Side-chain preferences of an antibody Fv against a staphylococcal restriction endonuclease

The chosen site on this Staphylococcus restriction endonuclease posed a problem of mixed chemistry. Its helices presented aromatic and aliphatic side chains among charged ones, while the adjoining loops offered hydroxyls, backbone groups and a lysine. An antibody Fv had to cover the nonpolar surface without stranding the polar groups. All structures and binding effects described here were computed, and none was measured.

Target sequence: MKNENKKIVVQAKRSSSKIGIKAVQEIYTAQRFYGADEAWIVTNSFYTKSAVELGKACSIIMKDRNTLSKWIISINPDFSNNEKCPRCNHELVVRTSKNGQFLGCSNYPNCKYTRNI

Starting Fv: VH: EVQLQESGPSLVKPSQTLSLTCSVTGDSVDDDNSSWIRKFPGNKLEYMGYINYDGIIHYHPSLKSRISITRDTSKNQYYLQLNSVTTEDTATYYCARGIFEYWGQGTSVTVSS VL: DIVLTQSPATLSVTPGDSVSLSCRASQSVFVMFHWYQQKSHESPRLLIKYMSQLHSGIPSRFSGSGSGTDFTLSINSVETEDFGMYFCQQFWSLPYTFGGGTKLEIK

Predicted starting complex, target first:
Amino acid sequence: MKNENKKIVVQAKRSSSKIGIKAVQEIYTAQRFYGADEAWIVTNSFYTKSAVELGKACSIIMKDRNTLSKWIISINPDFSNNEKCPRCNHELVVRTSKNGQFLGCSNYPNCKYTRNI
Amino acid sequence: EVQLQESGPSLVKPSQTLSLTCSVTGDSVDDDNSSWIRKFPGNKLEYMGYINYDGIIHYHPSLKSRISITRDTSKNQYYLQLNSVTTEDTATYYCARGIFEYWGQGTSVTVSS
Amino acid sequence: DIVLTQSPATLSVTPGDSVSLSCRASQSVFVMFHWYQQKSHESPRLLIKYMSQLHSGIPSRFSGSGSGTDFTLSINSVETEDFGMYFCQQFWSLPYTFGGGTKLEIK
């Protein structure tokens, strides 16, 4: 059985207002540009109704304030990685590929740094 | 249930400004895009522009010199101004929300001397 | 601007017939594509969203398919209430655009 590395593109949005369809279109474009197997949006905010519907239609994984908190706790309740991206000094976050987890820059897609755990 | 209702004049003279109001219920103008669309005689639909949930605007390039879309979040309304109208602006005008899931019933506007 | 070309312009059918309406985009719009019905003196009604998903409350005789540039709306066994105008619409690229419409009329 072949285990192929799964490429995941992630867009992180920190915003005081809702996230709309433009963000969904941006990550959809990034997924195609990089040939990624999965596309994610992660935000400390919430999505418009149209963005949620479009994301589902495009098979985009979308995490808002509530689901992000639950996901972080479920994967690593004691995780305290404060490591910074060496390129842009934003935090590194845990992401998943077919071959396991890796660290990616939280400022993606503005910063595309990744590193093996 | 989301409902949209257009209001404004049915007759406007050439060179004047067309002003329309969309009243929104069952949703907030802050929650998604708020758009204007028109249908010409002969059944051609034209997207005119939107104001998004953040107040950011997009206008159709053919209209951007004379169109203005604004909103009043306290009244849950948004507005169309179309300056310097001609008889070619005679159409039924619709408001629509999001990616056009919800439409008003439309208001017919005739531009005539 | 992305041009959407609908064909045929008019389709005359008898209730009970099955029909297909075509819409072609001048460039790929992926699944960022909707179908609308508009009957006389009514506002447009969303039928098919995101190329192929049936909108809530729309009868299952309606379906949509496509390839990013070529889209088809199918009506299986047309009913008398289905006569009217049908428009396609893309929302991939601003400005958003509509097709010229297909009139479905009784033969």
């Amino acid at each position: 059985m072949k285990n192929e590395n799964k490429k995941i593109v992630v867009q992180a949005k920190r915003s005081s207002s809702k996230i709309g369809i433009k963000a969904v279109q941006e990550i959809y474009t990034a997924q195609r540009f990089y040939g990624a197997d999965e596309a994610w949006i992660v935000t400390n905010s919430f999505y418009t109704k149209s963005a949620v519907e479009l994301g589902k239609a495009c098979s985009i994984i979308m995490k808002d304030r509530n689901t992000l908190s639950k996901w972080i706790i479920s994967i690593n309740p004691d995780f305290s990685n404060n490591e910074k991206c060496p390129r842009c000094n934003h935090e590194l976050v845990v992401r998943t590929s077919k071959n396991g987890q890796f660290l990616g820059c939280s400022n993606y897609p503005n910063c595309k740094y990744t590193r093996n755990i | 249930e989301v409902q949209l209702q257009e209001s404004g004049p049915s007759l406007v003279k050439p060179s004047q400004t067309l002003s329309l109001t969309c009243s929104v219920t069952g949703d907030s103008v802050d929650d998604d895009n708020s758009s204007w669309i028109r249908k010409f005689p002969g059944n051609k639909l034209e997207y005119m522009g939107y104001i998004n949930y953040d107040g950011i605007i997009h206008y159709h390039p053919s209209l951007k010199s004379r169109i203005s879309i604004t909103r009043d979040t306290s009244k849950n309304q948004y507005y169309l101004q179309l300056n310097s109208v001609t008889t070619e602006d005679t159409a039924t005008y619709y408001c629509a929300r999001g990616i056009f899931e919800y439409w008003g019933q439309g208001t017919s506007v005739t531009v005539s001397s | 601007d992305i041009v959407l070309t609908q064909s045929p312009a008019t389709l005359s059918v008898t209730p009970g017939d099955s029909v297909s309406l075509s819409c072609r985009a001048s460039q790929s719009v992926f699944v960022m594509f909707h179908w609308y019905q508009q009957k006389s003196h009514e506002s447009p009604r969303l039928l098919i969203k995101y190329m192929s998903q049936l909108h809530s409350g729309i009868p299952s005789r309606f379906s949509g398919s496509g390839s990013g540039t070529d889209f088809t709306l199918s009506i299986n066994s047309v009913e008398t209430e289905d006569f009217g105008m049908y428009f396609c619409q893309q929302f991939w690229s601003l400005p958003y655009t509509f097709g010229g419409g297909t009139k479905l009329e009784i033969k």

Residues were numbered sequentially along each chain. Initially, heavy-chain Asp31 formed a salt bridge with target Lys18, and heavy-chain Asp32 hydrogen-bonded to target Ser50. The light chain lay across the helical surface around target Tyr28, Leu54 and Ala57. Each trial was built on and compared with the baseline, the best design up to that point.

The first trial, heavy-chain Y53Q with light-chain Q53R, was predicted to bind more tightly. Heavy-chain Tyr53 had rested on target Lys18, Gly20 and Thr48 and hydrogen-bonded to the Gly20 backbone. Glutamine kept the Lys18 and Thr48 contacts and bonded to the Lys18 backbone instead, as a flexible amide readily can along a loop. Light-chain Arg53 packed against target Ala57, which its predecessor had only grazed. Either mutation could have supplied the gain, and both entered the baseline.

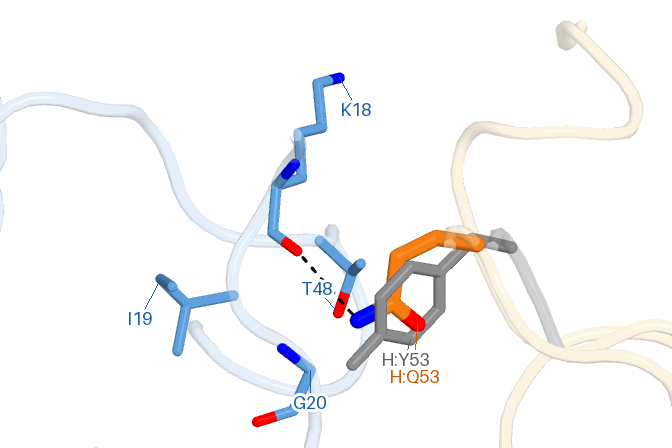
Heavy-chain Y53Q beside target Lys18, Gly20 and Thr48, with the old side chain gray, the new one orange and target residues blue. These views use one predicted model apiece and draw its polar contacts as dashes; the discussion ignores those that don't recur across predictions.

Light-chain F30W/V31F/Y96M was computed to be unfavorable. Trp30 retained the contacts with target Tyr28 and Arg32, and Phe31 reached target Tyr28, Ala57 and Cys58, where valine had only brushed Cys58. Met96 lost a marginal contact with target Ile21. Coverage thus broadened, and the contacts did not explain the decline.

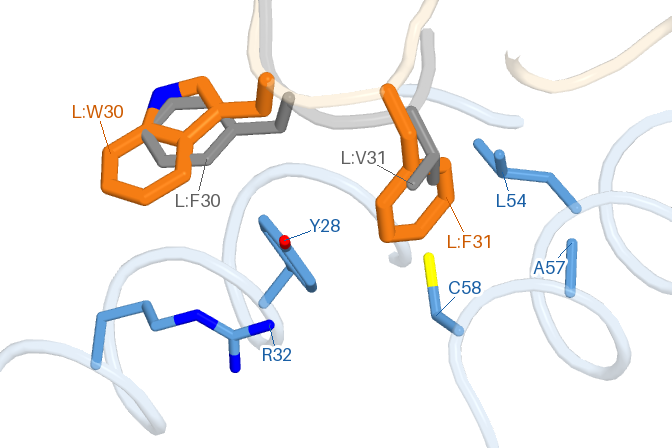
Light-chain F30W/V31F near target Tyr28, Arg32, Ala57 and Cys58.

Heavy-chain D32N/I99F with light-chain R53E was far less likely to bind, by the model. No reliable pose emerged, so the new contacts were unknown. Heavy-chain Asp32 had bonded to both the side chain and backbone of target Ser50, and a neutral amide is a weaker acceptor than a carboxylate. That was one possible cause, alongside a bulky ring replacing the isoleucine against target Ile21 and the charge reversal beside target Ala57.

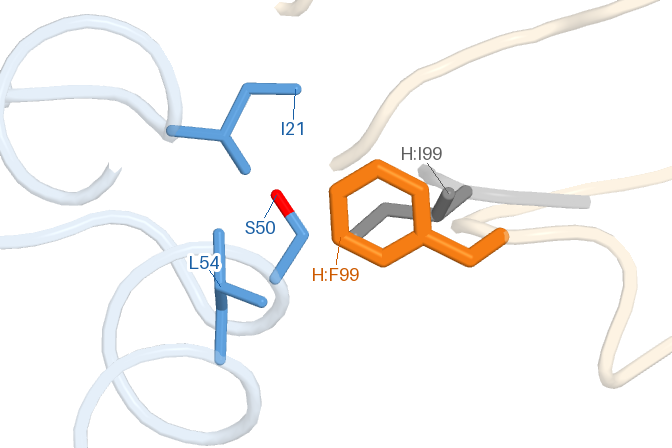
Heavy-chain I99F with target Ile21, Ser50 and Leu54.

Light-chain F30K/R53L/F91G was predicted to be neutral, leaving the baseline unchanged. Lys30 kept target Tyr28 but lost Arg32, Leu53 made no stable contact, and Gly91 gave up packing on target Leu54 and a backbone bond to Gln25. New hydrogen bonds, from light-chain Trp92 to target Gln25 and from light-chain Tyr50 to the target Leu54 backbone, may have compensated.

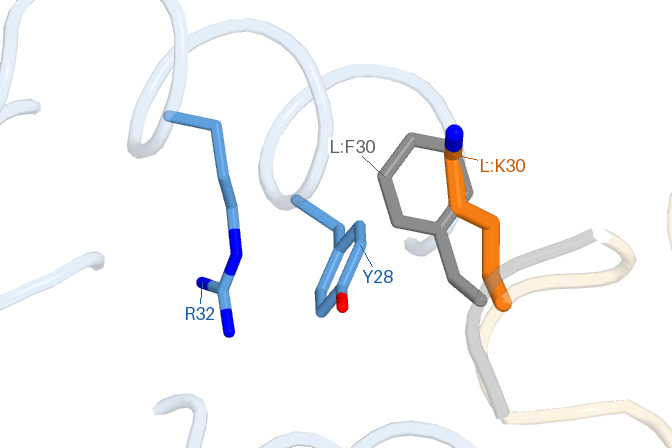
Light-chain F30K with target Tyr28 and Arg32.

The model made heavy-chain N33Q/D54E with light-chain V31L more likely to bind, and this became the baseline. Light-chain Leu31, one carbon longer than valine, settled against target Ala57 and Cys58, a small nonpolar patch. Heavy-chain Gln33 remained at the fringe of target Ile21, and heavy-chain Glu54 lost the aspartate's hydrogen bond to target Ser17. The leucine was the most plausible contributor, although it was not tested alone.

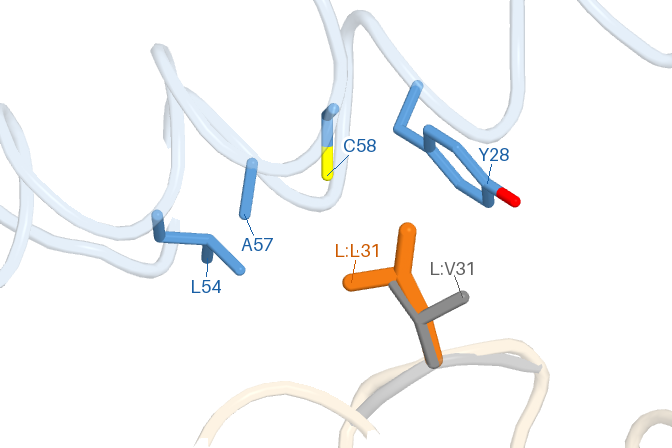
Light-chain V31L with target Tyr28, Leu54, Ala57 and Cys58.

Heavy-chain D32L with light-chain L31D/M32A was predicted to be strongly deleterious. The variant could not be placed with confidence. Its mutations removed the carboxylate that had engaged target Ser50, put a charge where leucine had covered target Ala57 and Cys58, and truncated the methionine lying on target Tyr28 and Leu54. Any of these could have been costly.

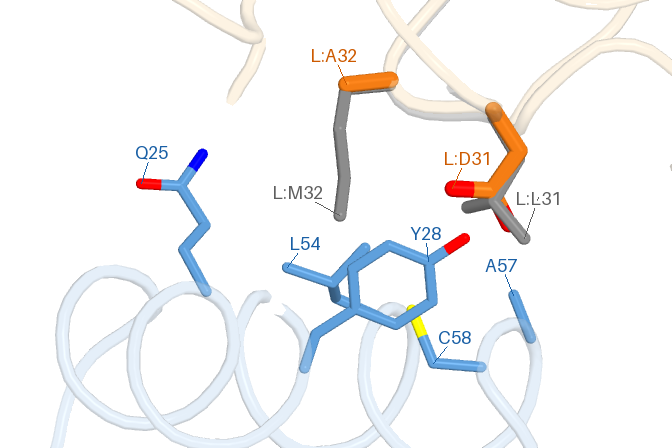
Light-chain L31D/M32A, laid onto the baseline pose, with target Tyr28, Leu54, Ala57 and Cys58.

Light-chain L31M/R53Y left predicted binding essentially unchanged and was not adopted. Met31 preserved the packing on target Ala57 and Cys58 and added Tyr28, while Tyr53 lay against target Ala57 as arginine had. A flexible nonpolar chain apparently served as well as leucine, and the positive charge seemed dispensable.

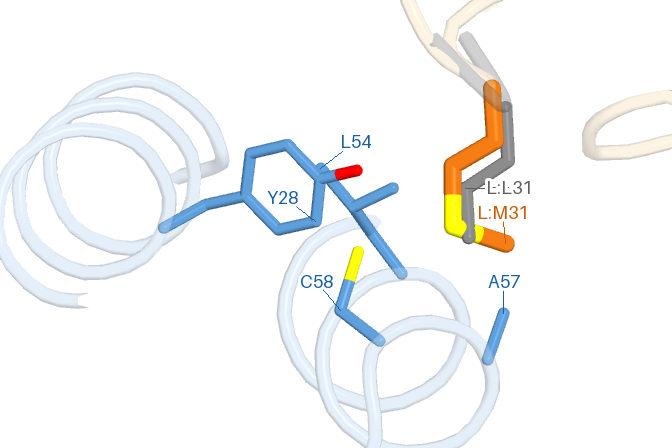
Light-chain L31M with target Tyr28, Ala57 and Cys58.

For heavy-chain S34D/I99T with light-chain M32F, the computed effect was favorable, and all three mutations were carried forward. Light-chain Phe32 extended the methionine's contacts with target Tyr28 and Leu54 to Gln25 and Cys58, suggesting that a flat ring filled the space between the helices better. Heavy-chain Thr99 still met target Ile21, and heavy-chain Asp34 made no lasting contact. Light-chain Arg53 gained a bond to the target Lys56 backbone, and light-chain Trp92 replaced Phe91 as the backbone partner of target Gln25. Target Glu53 lost both its salt bridge with light-chain Lys49 and its presumably repulsive approach to heavy-chain Glu101. The credit could not be apportioned.

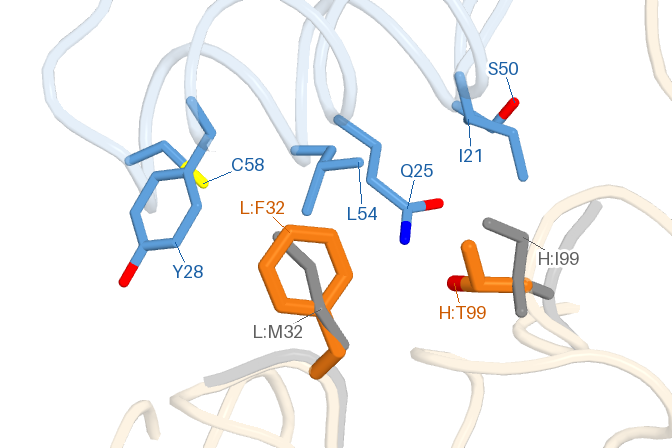
Light-chain M32F and heavy-chain I99T with target Ile21, Gln25, Tyr28, Leu54 and Cys58.

Heavy-chain Q53R/G98Y with light-chain L31F was predicted to bind much more weakly. Heavy-chain Arg53 lost the glutamine's backbone bond and only skimmed target Ser17 and Lys18, perhaps repelled by the lysine, which also lost its salt bridge with heavy-chain Asp31. Heavy-chain Tyr98 pressed on target Ser50, whose backbone no longer bonded to heavy-chain Asp32. Light-chain Phe31 failed to reproduce the leucine's packing on target Ala57 and Cys58.

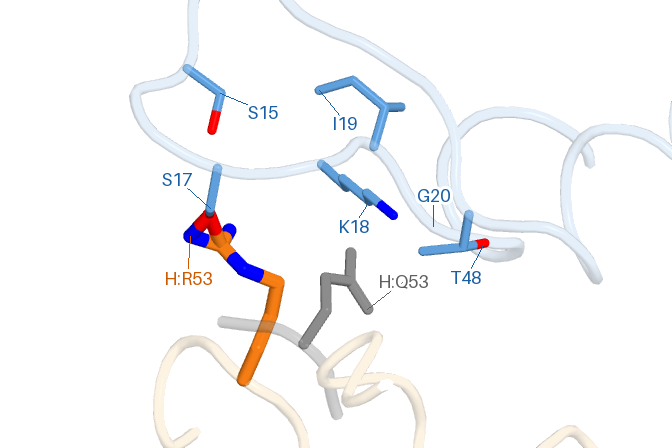
Heavy-chain Q53R with target Ser17, Lys18, Gly20 and Thr48.

Heavy-chain D27V/D32H/G98Q was less likely to bind, by the model. His32 kept none of the aspartate's contacts with target Thr48 and Ser50. Val27 lost a faint contact with target Lys49, and Gln98 only skirted target Lys49 and Ser50. The salt bridge to target Lys18 disappeared too, suggesting that this heavy-chain loop had loosened as a whole.

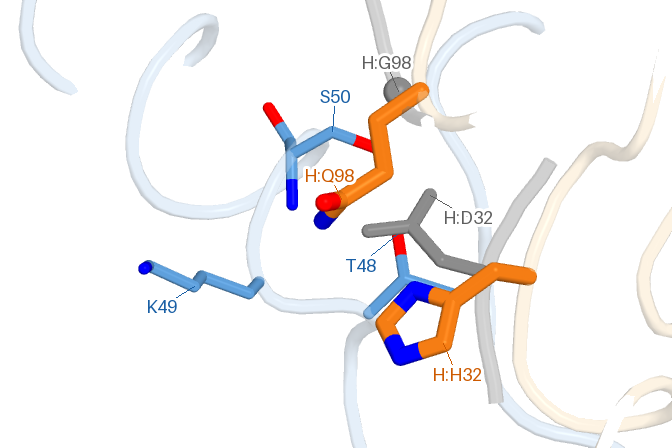
Heavy-chain D32H/G98Q with target Thr48, Lys49 and Ser50.

The combination of heavy-chain D32L and light-chain L31M/R53H was computed to be highly unfavorable. Heavy-chain Leu32, whose side chain cannot form hydrogen bonds, disengaged from target Thr48 and Ser50. Light-chain Met31 held only target Cys58, and light-chain His53 kept target Ala57 but lost the Lys56 bond. Because methionine and other residues had been tolerated at these light-chain positions, the missing aspartate was the likeliest cause.

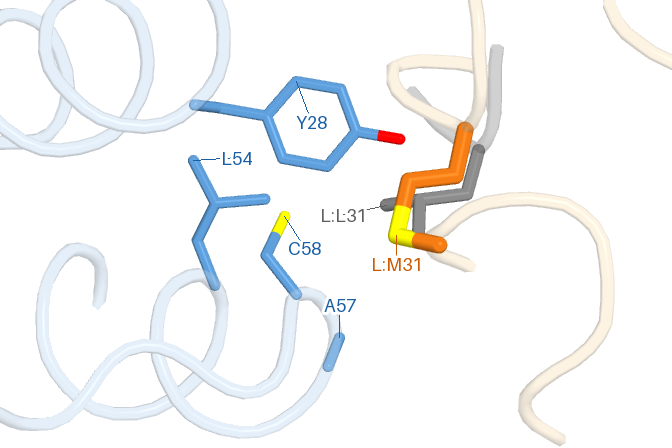
Light-chain L31M beside target Leu54, Ala57 and Cys58.

With heavy-chain G26L and light-chain F30L/Y50L, the Fv was predicted to bind more weakly. Light-chain Leu30 left target Tyr28 and Arg32 and merely brushed Thr29. Light-chain Leu50 kept target Leu54 and Ala57 but lost Glu53, and light-chain Leu31 slipped off target Ala57 and Cys58. Heavy-chain position 26 stayed peripheral, so the lost reach of the two rings probably mattered more.

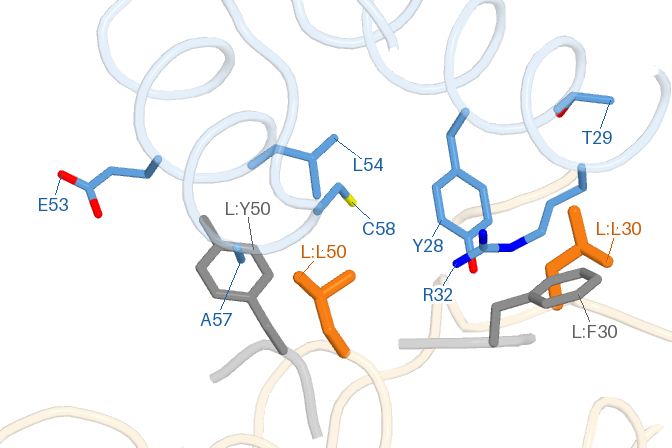
Light-chain F30L/Y50L with target Tyr28, Arg32, Glu53, Leu54 and Ala57.

Light-chain L31K/R53Y/F91R was predicted to be deleterious. Lys31 and Tyr53 both hydrogen-bonded to the target Ala57 backbone, but Lys31 no longer packed on that residue. Arg91 abandoned target Leu54 and made only glancing contact with Ile21 and Gln25. The new bonds may not have repaid the cost of bringing two charges to a largely nonpolar surface.

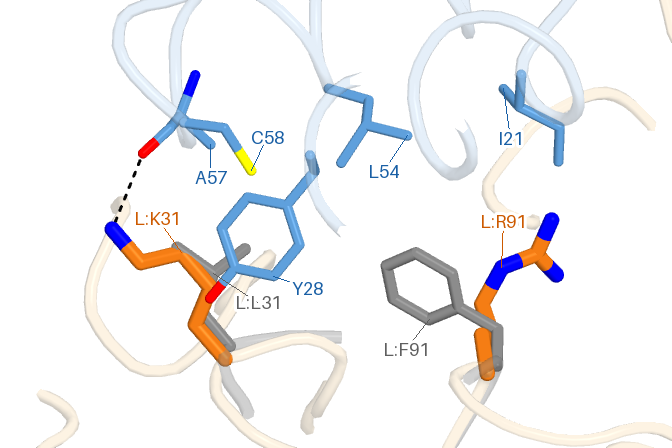
Light-chain L31K/F91R with target Ile21, Leu54, Ala57 and Cys58.

A large loss of predicted binding followed light-chain F32Y/R53Y/F91W. Tyr32 retained target Gln25, Tyr28 and Leu54 but lost Cys58, while Trp91 still packed on target Leu54. Tyr53 lacked the bond to target Lys56, and light-chain Leu31 lost target Ala57. A poorly accommodated hydroxyl at position 32 or crowding at 91 was conceivable, but these modest contact changes did not account for the size of the effect.

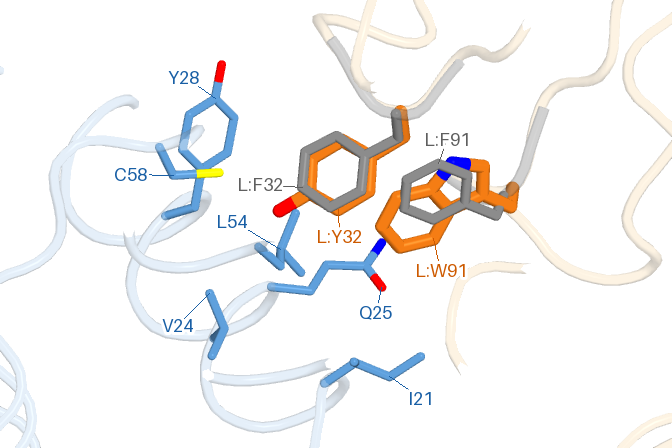
Light-chain F32Y/F91W with target Gln25, Tyr28, Leu54 and Cys58.

Light-chain F32W/Y50F was computed to be neutral and was not retained. Trp32 met the same target residues as phenylalanine, and Phe50 still covered target Glu53, Leu54 and Ala57, although light-chain Phe91 lost its contact with Leu54. Position 32 therefore seemed able to accept a larger ring, and position 50 to do without its hydroxyl.

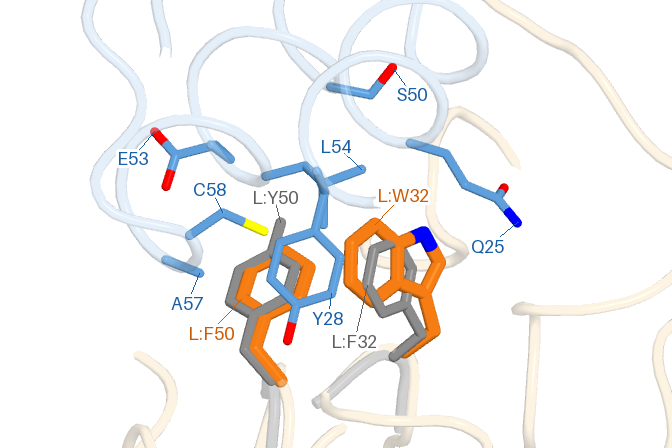
Light-chain F32W/Y50F with target Gln25, Tyr28, Glu53, Leu54, Ala57 and Cys58.

The best design came from the eighth trial and carried heavy-chain N33Q/S34D/Y53Q/D54E/I99T and light-chain V31L/M32F/Q53R. It was predicted to bind far more tightly than the starting Fv, through a confidently modelled interface.

Final Fv: VH: EVQLQESGPSLVKPSQTLSLTCSVTGDSVDDDQDSWIRKFPGNKLEYMGYINQEGIIHYHPSLKSRISITRDTSKNQYYLQLNSVTTEDTATYYCARGTFEYWGQGTSVTVSS VL: DIVLTQSPATLSVTPGDSVSLSCRASQSVFLFFHWYQQKSHESPRLLIKYMSRLHSGIPSRFSGSGSGTDFTLSINSVETEDFGMYFCQQFWSLPYTFGGGTKLEIK

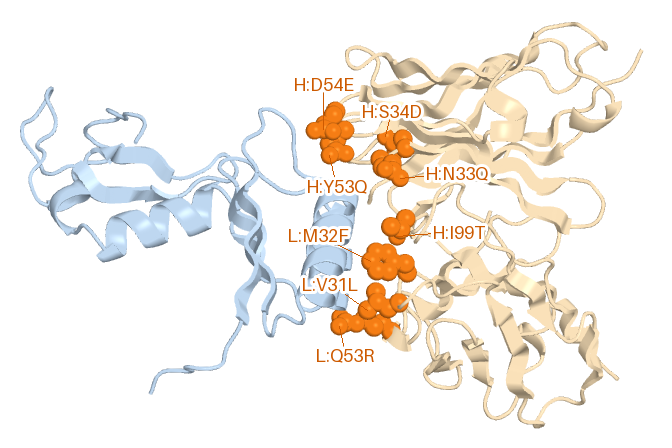
The final complex, with the target pale blue, the Fv pale orange and side chains differing from the start as orange spheres.

Overall, the predictions favored polar partners for the target's loop region and nonpolar cover for its helical face. On the heavy chain, that meant Asp32 at target Ser50, with Asp31 and Gln53 at target Lys18. Every variant that replaced Asp32 fared worse, though each also carried other mutations. On the light chain, the predictions favored phenylalanine or tryptophan at position 32 against target Tyr28 and Leu54, leucine or methionine at 31 over target Ala57 and Cys58, and an aromatic ring at 50. Light-chain Phe30, Phe91 and Trp92 completed this face, while light-chain position 53 accepted varied side chains.

The changes to avoid, with the same caution about combined mutations, were a charge or phenylalanine at light-chain 31, alanine or tyrosine at light-chain 32, arginine or tryptophan at light-chain 91, arginine at heavy-chain 53, and large replacements for heavy-chain Gly98. The salt bridge to target Glu53 returned in several poorer variants, always with heavy-chain Glu101 nearby, and did not appear worth restoring at the expense of the Ser50 hydrogen bonds or the packing on the helices.